Designing a minibinder against a fibronectin type III-like domain

A serine on one of the target's strands is the most distinctive residue of this site, drawing hydrogen bonds from the starting binder to both its side chain and its backbone. The target is a fibronectin type III-like domain-containing protein from Veronia nyctiphanis, and the sequence used may be a single domain of it.

Target sequence: MDGDEIVQMYVSYPQTVFRAPKDLKGFRRVSIKAGEKVTVSLILNATDLRYYDDKAKQWADEAGEYQIHVGASSRTDDLLIHPLTVQS

Starting binder, 93 residues: GNGGFAGSELAKEQVDQYKEVYKENEESEIPEEEVLELAQKVLEAKTAEEYEKARNELVEKFAEDPNRFVATVILSPGQILSFEVESKLRFNQ

Folding the sequences together gives this model.
Amino acid sequence: MDGDEIVQMYVSYPQTVFRAPKDLKGFRRVSIKAGEKVTVSLILNATDLRYYDDKAKQWADEAGEYQIHVGASSRTDDLLIHPLTVQS
Amino acid sequence: GNGGFAGSELAKEQVDQYKEVYKENEESEIPEEEVLELAQKVLEAKTAEEYEKARNELVEKFAEDPNRFVATVILSPGQILSFEVESKLRFNQ
């Protein structure tokens, strides 16, 4: 129990289409012993980034500049940010 | 026996995540047997060094898949030490 951390990953969308500005896309509890460090991976499939196009009645891709945000614990305001450019 | 690998439960959880994500990606170009072989190396790691090496191989393979990205996070209690994103993600291939 001691040293448990909750890793959270959010994705901010390019906003070239109307949708929520960001979503929680990953969540992972990790046990870490005091004085140690661990490496974990959070994986996202591209299909999780699609939006529903109401006019076309189908799921669609949004190309552009995304931002990936990662934080530890649910109360941190101190998210690390990494850009992700998705080309069309 | 080595006792220096604190991440054995982590290895199981990471492998489960990789397998689930793999099965959900219908457009993956990675052969399933290759994913299973790399995942087994992670599970068989007996030291932190072996775990990190095996995990890196799996991450590099997944990052080559055009339909996903992998966020790699290094953390200690109460803080994130580093964060990198690996991806060859493209739309309209």

The binder's first strand pairs with the target's backbone from V38 to L44. Its second strand covers a hydrophobic patch around target V70 and L80, and its first and third helices lie over target S41, the serine in question. All structures here are computed, as is every judgment that a change strengthens, weakens or maintains binding; nothing is measured. Substitutions are always in the binder, and each candidate is built on the best design so far.

1. What follows from Y18->F, V70->I and V73->A? Binder Y18, in the first helix, hydrogen-bonds to target S41 and rests on I43. In the first strand, binder V70 also meets target I43, while V73 pairs with the backbone of target V40 and touches target V70. Result: The candidate scores below the starting design and is dropped. It cannot be placed reliably on the target. Losing the tyrosine hydroxyl or the valine's bulk may contribute, but the effects cannot be separated.

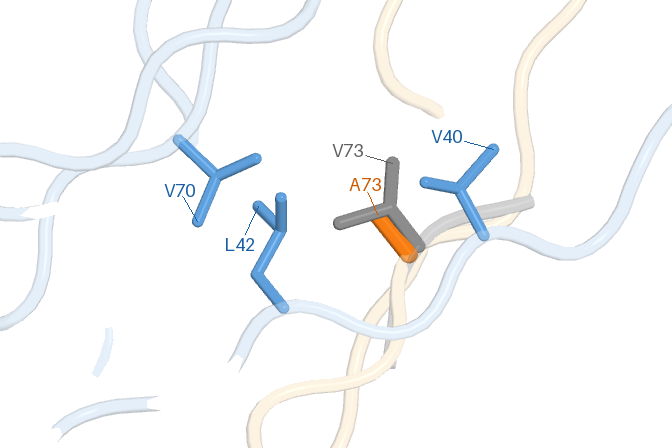
Binder V73->A is shown near target V40, L42 and V70, with the old side chain gray, the new one orange and target residues blue. Here and below, any dashes link polar atoms that lie close in one sampled model; the text goes by what most predictions agree on, which may be fewer bonds.

2. How does the design respond to L10->Q, F62->E and G78->M? L10, in the first helix, lies against target V40, and F62, in the third, has no stable contact. The backbone of loop residue G78 hydrogen-bonds to target E5. Result: The set is predicted to be strongly deleterious, and no dependable binding arrangement emerges. Polar replacements may disturb helix packing, and the loop may need glycine's flexibility.

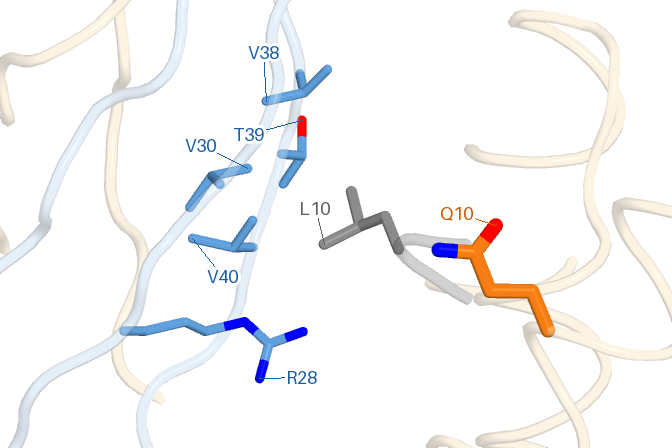
Binder L10->Q is shown with target R28, V30, V38, T39 and V40.

3. What is the effect of N25->H, S76->Q and F91->Y? Loop residue N25 grazes target N45, and first-strand S76 grazes target I32, E36 and K37. F91, in the tail, sits against target D61, E62, A63 and V86 and pairs with the backbone of Q87. Result: This candidate scores below the starting design. Its placement is uncertain, so contacts cannot explain the decline.

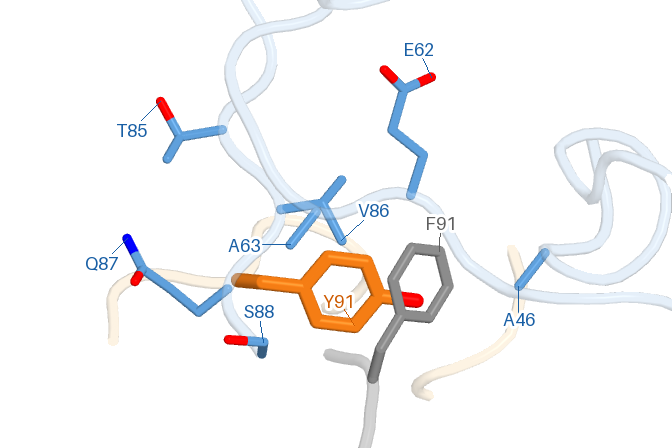
Binder F91->Y appears beside target E62, A63, V86 and Q87.

4. What happens with A71->D, L75->Q and L89->M? In the first strand, A71 pairs with target L42, while L75 pairs with target V38 and nestles among V7, I32 and V38. L89, in the tail, touches target A46 and V86. Result: The combination is predicted to be deleterious, with no trustworthy model of the complex. A plausible cause is the cost of burying charged or polar groups against hydrophobic parts of the target.

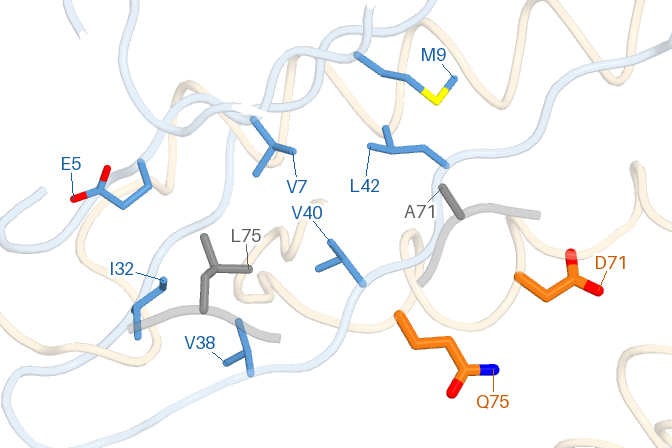
Binder L75->Q and A71->D are drawn with target V7, M9, I32, V38 and L42.

5. How do E13->Y, T72->I and E84->Y fare? All the old contacts are glancing: first-helix E13 with target R29, first-strand T72 with target T39 to S41, and second-strand E84 with target H82. Result: Together they score below the starting design. The binder's position is unresolved, which leaves the cause open.

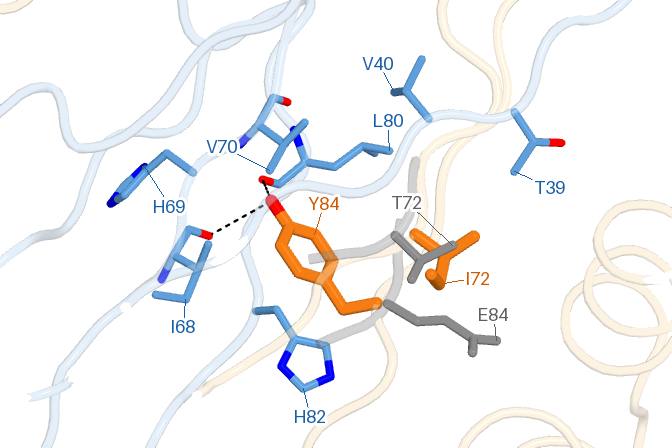
Binder E84->Y and T72->I are shown with target T39, V40, I68, V70 and H82.

6. What comes of Q14->H, R55->N and A71->F? First-helix Q14 touches target V40 and S41 and hydrogen-bonds to the serine's backbone. Third-helix R55 lies on target T39 and also bonds to S41, while A71 pairs with target L42. Result: The set is predicted to be neutral and is not kept. The binder shifts, H14 preserves the glutamine's contacts, and N55 retains only the hydrogen bond. F71 reaches target M9, L42, L44 and I68, and binder F69 gains target L49. The large ring apparently fits, though any benefit may be offset by the other changes.

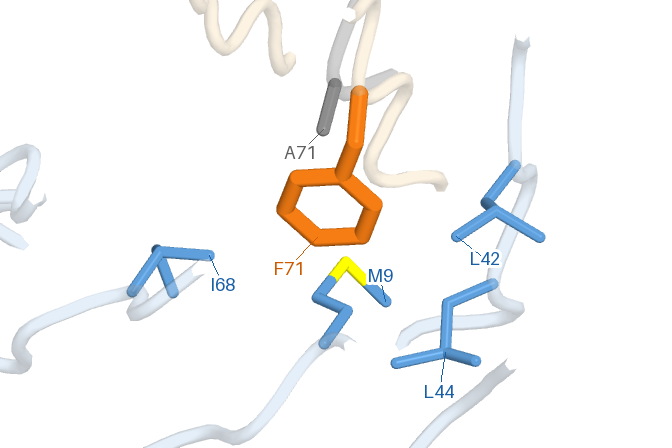
Binder A71->F is shown among target M9, L42, L44 and I68.

7. What does F69->V do alone? This first-strand phenylalanine pairs with the backbone of target L44 and sets its ring among target M9, L44, I68 and L84. Result: The candidate scores far above the starting design and becomes the best design so far. V69 keeps the backbone pairing and still touches target L44 and L84. The binder shifts, and its T72 gains a hydrogen bond to target S41. Valine favors strand geometry, and its smaller size probably lets the paired strands settle together more comfortably.

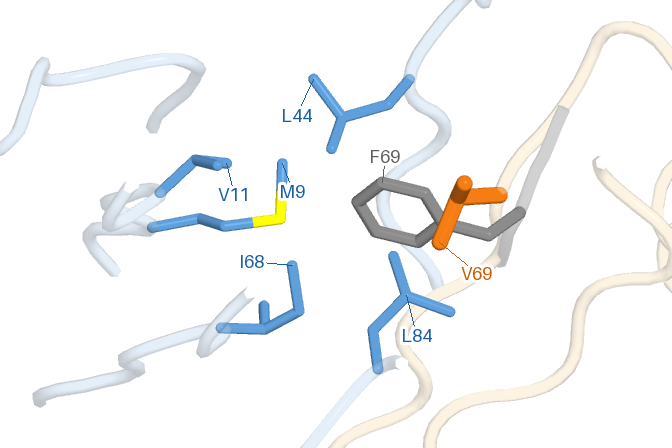
Binder F69->V is drawn with target M9, V11, L44, I68 and L84.

8. With V69 in place, what does F83->L do? F83, in the second strand, contacts target I68, V70, L80, I81 and H82. Result: It scores about level with the best design so far and is not adopted. Leucine keeps these contacts except target I68, and binder I80 loses touch with target V70. The patch seems to accept a hydrophobic side chain without requiring a ring.

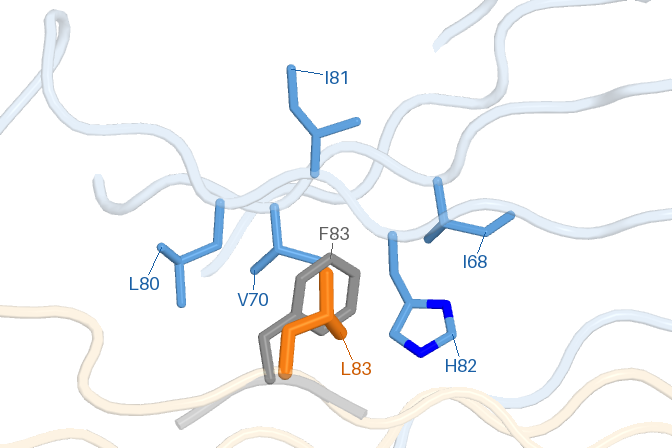
Binder F83->L faces target I68, V70, L80, I81 and H82.

9. How do F62->M, T72->N and L89->Q compare with the residues they replace? Third-helix F62 now rests on target I43, first-strand T72 bonds to target S41, and L89 in the tail touches target A46 and V86. Result: The candidate is predicted to be deleterious. M62 and N72 preserve their predecessors' contacts, but Q89 only brushes target Q87. Elsewhere, binder V21 loses a backbone hydrogen bond to target N45, and F91 trades target D61 for L84. The loss of the tail's hydrophobic leucine is a reasonable suspect, though it is not tested alone.

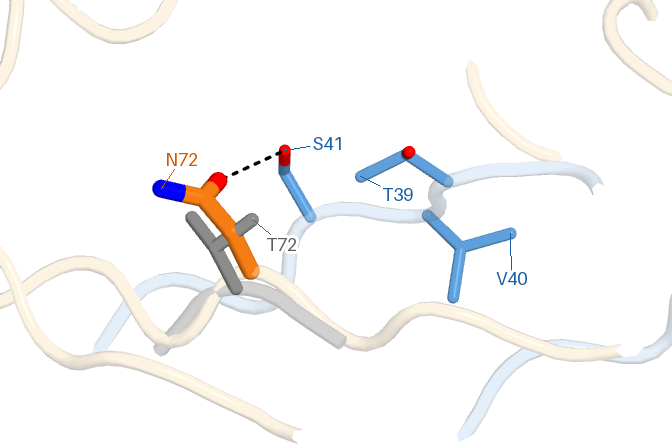
Binder T72->N lies beside target T39, V40 and S41.

10. What follows from R68->Y, V73->N and L75->I, all in the first strand? R68 touches target I43 and hydrogen-bonds to N45. V73 pairs with target V40 and touches target V70, while L75 pairs with target V38 and contacts V7 and I32. Result: The set is predicted to be beneficial and is carried forward with V69. Y68 lies against target I43 and N45, N73 adds a side-chain hydrogen bond to the backbone of target V40, and I75 gains contact with that valine. The strand pairing survives, and binder E27 reaches target T47, although some contacts lapse, including binder Y51's bond to target T39. A closer fit along the strand may explain the gain, but no single substitution can claim it.

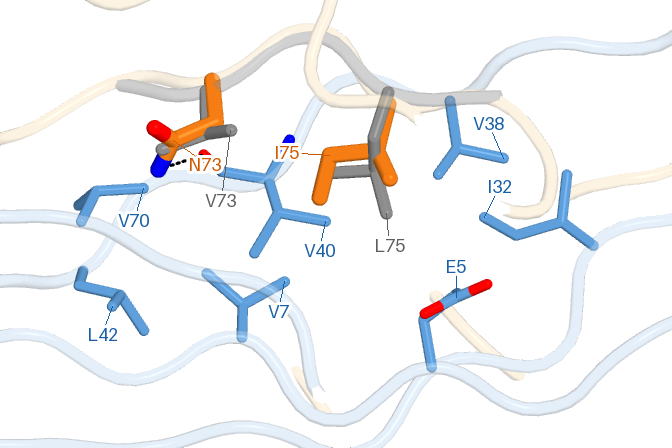
Binder L75->I and V73->N are shown with target V7, I32, V38, V40 and V70.

11. What is the effect of T72->A, N73->I and Q79->D? In the first strand, T72 hydrogen-bonds to target S41 and N73 to the backbone of target V40. Second-strand Q79 has no lasting contact. Result: The prediction is neutral, and the best design so far stands. A72 loses its bond, while I73 keeps the backbone pairing and exchanges its side-chain bond for contact with target L42 and V70. Binder I75 loses target V7 and V40, but the helices gain contacts with target R28, V30 and T39. Gains and losses may simply cancel.

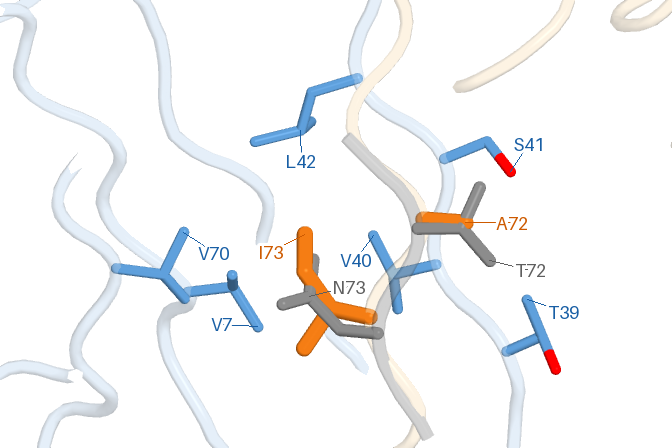
Binder N73->I and T72->A appear with target V40, S41, L42 and V70.

12. What does Q14->A do alone? In the best design so far, this first-helix glutamine leans against target R28. Result: The substitution is predicted to be strongly deleterious, and the binder no longer has a well-defined position. Since histidine is tolerated in candidate 6, this position probably needs a side chain larger or more polar than alanine.

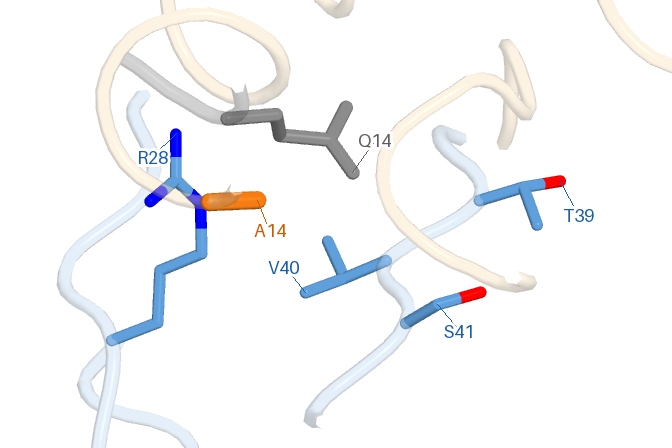
Binder Q14->A is drawn near target R28, T39, V40 and S41.

13. How does the design respond to G78->D, F91->K and Q93->K? The loop backbone at G78 bonds to target E5. In the tail, F91 contacts target D61, E62 and V86 and pairs with Q87, while Q93 has no regular partner. Result: This candidate scores far below the best design so far, without a reliable model of the complex. Aspartate may strain the loop or repel target E5, and lysine may be a poor replacement for the ring despite the nearby acidic residues.

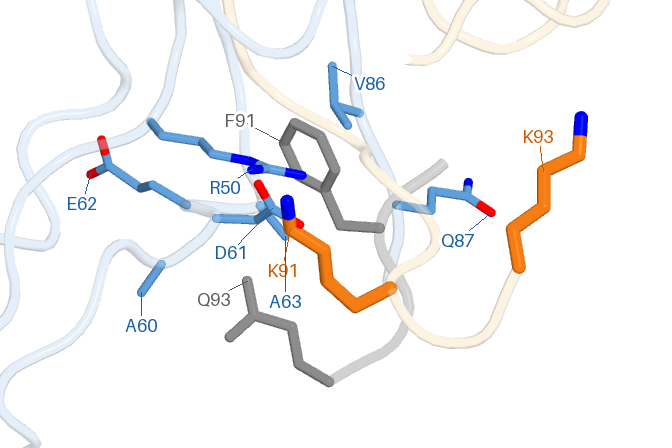
Binder F91->K and Q93->K are shown with target R50, D61, E62, V86 and Q87.

14. What happens with R55->Q, V70->I and P77->Y? Third-helix R55 rests on target T39, the binder's first-strand V70 skims target S41 to I43, and loop residue P77 touches target I32. Result: The combination is predicted to be strongly deleterious, and its contacts cannot be assigned with confidence. Removing proline may loosen the turn between the strands. V70->I also appears in candidate 1, so it is another suspect.

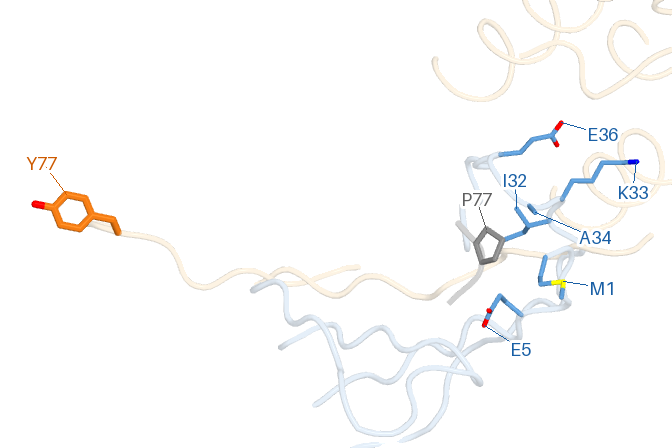
Binder P77->Y appears near target E5, I32, K33, A34 and E36.

15. What comes of N2->P, E52->R and F83->L? Neither N2, near the amino terminus, nor third-helix E52 now makes a consistent contact. Second-strand F83 touches target I68, V70, L80, I81 and H82. Result: The candidate scores above the best design so far and replaces it. P2 and R52 make no persistent contact, and L83 again gives up only target I68. The contacts do not explain the gain. Because F83->L alone is neutral in candidate 8, the other substitutions or the changed background may be responsible.

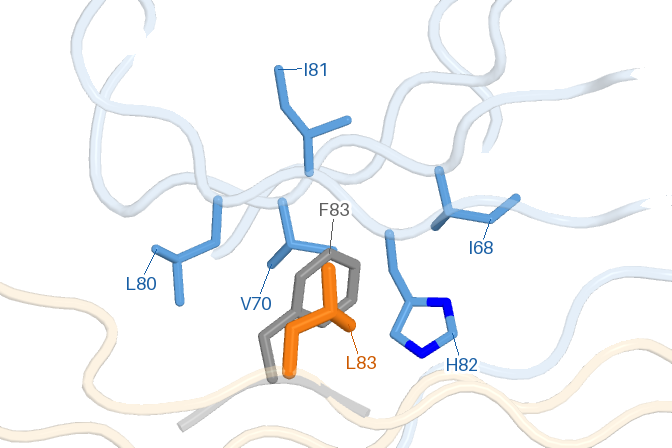
Binder F83->L is shown against target I68, V70, L80, I81 and H82.

16. How do E24->R, R55->I and F62->L fare? First-helix E24 grazes target N45, while in the third helix R55 rests on target T39 and F62 on target I43. Result: They score far below the best design so far. R24 forms a salt bridge with target D48, and L62 still meets target I43, but I55 only skims target T39 and S41. Binder Y18 loses its bond to the backbone of target S41, and binder E27 leaves target T47. The helices may sit less well, at a cost the salt bridge cannot repay.

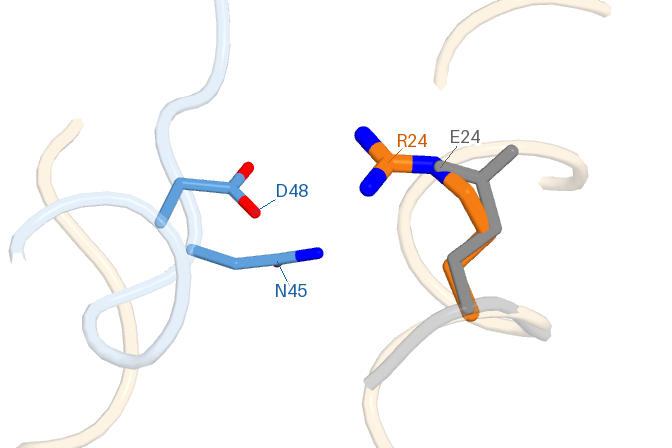
Binder E24->R is drawn with target N45 and D48.

The best design overall is candidate 15, which scores far above the start and has a confidently predicted interface. It carries N2->P, E52->R, R68->Y, F69->V, V73->N, L75->I and F83->L.

Final sequence: GPGGFAGSELAKEQVDQYKEVYKENEESEIPEEEVLELAQKVLEAKTAEEYRKARNELVEKFAEDPNYVVATNIISPGQILSLEVESKLRFNQ

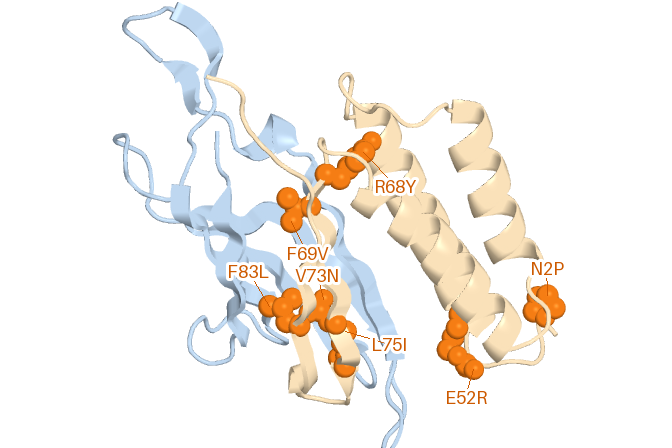
The whole final complex shows the target in pale blue and the binder in pale orange, with side chains that differ from the start as orange spheres.

The predictions favor a binder whose positions 67, 69, 71, 73 and 75 pair with the target's backbone from A46 to V38. The clearest preference is for compact valine over phenylalanine at binder position 69. Tyrosine at 68, asparagine at 73 and isoleucine at 75 are favored as a group. On the second strand, binder I80, V85 and either leucine or phenylalanine at 83 supply hydrophobic cover for the patch around target V70, L80 and H82. Binder Y18 and T72 hydrogen-bond to target S41, though the threonine's bond appears dispensable.

The predictions argue most directly against alanine at binder position 14. They also favor keeping the binder's F62, V70, P77, G78, L89 and F91, and avoiding aspartate at 71 or glutamine at 75, although that evidence comes only from combined substitutions. Extra bulk or a new salt bridge does not guarantee better predicted binding; what this target appears to reward is side chains that fit comfortably along the paired strand.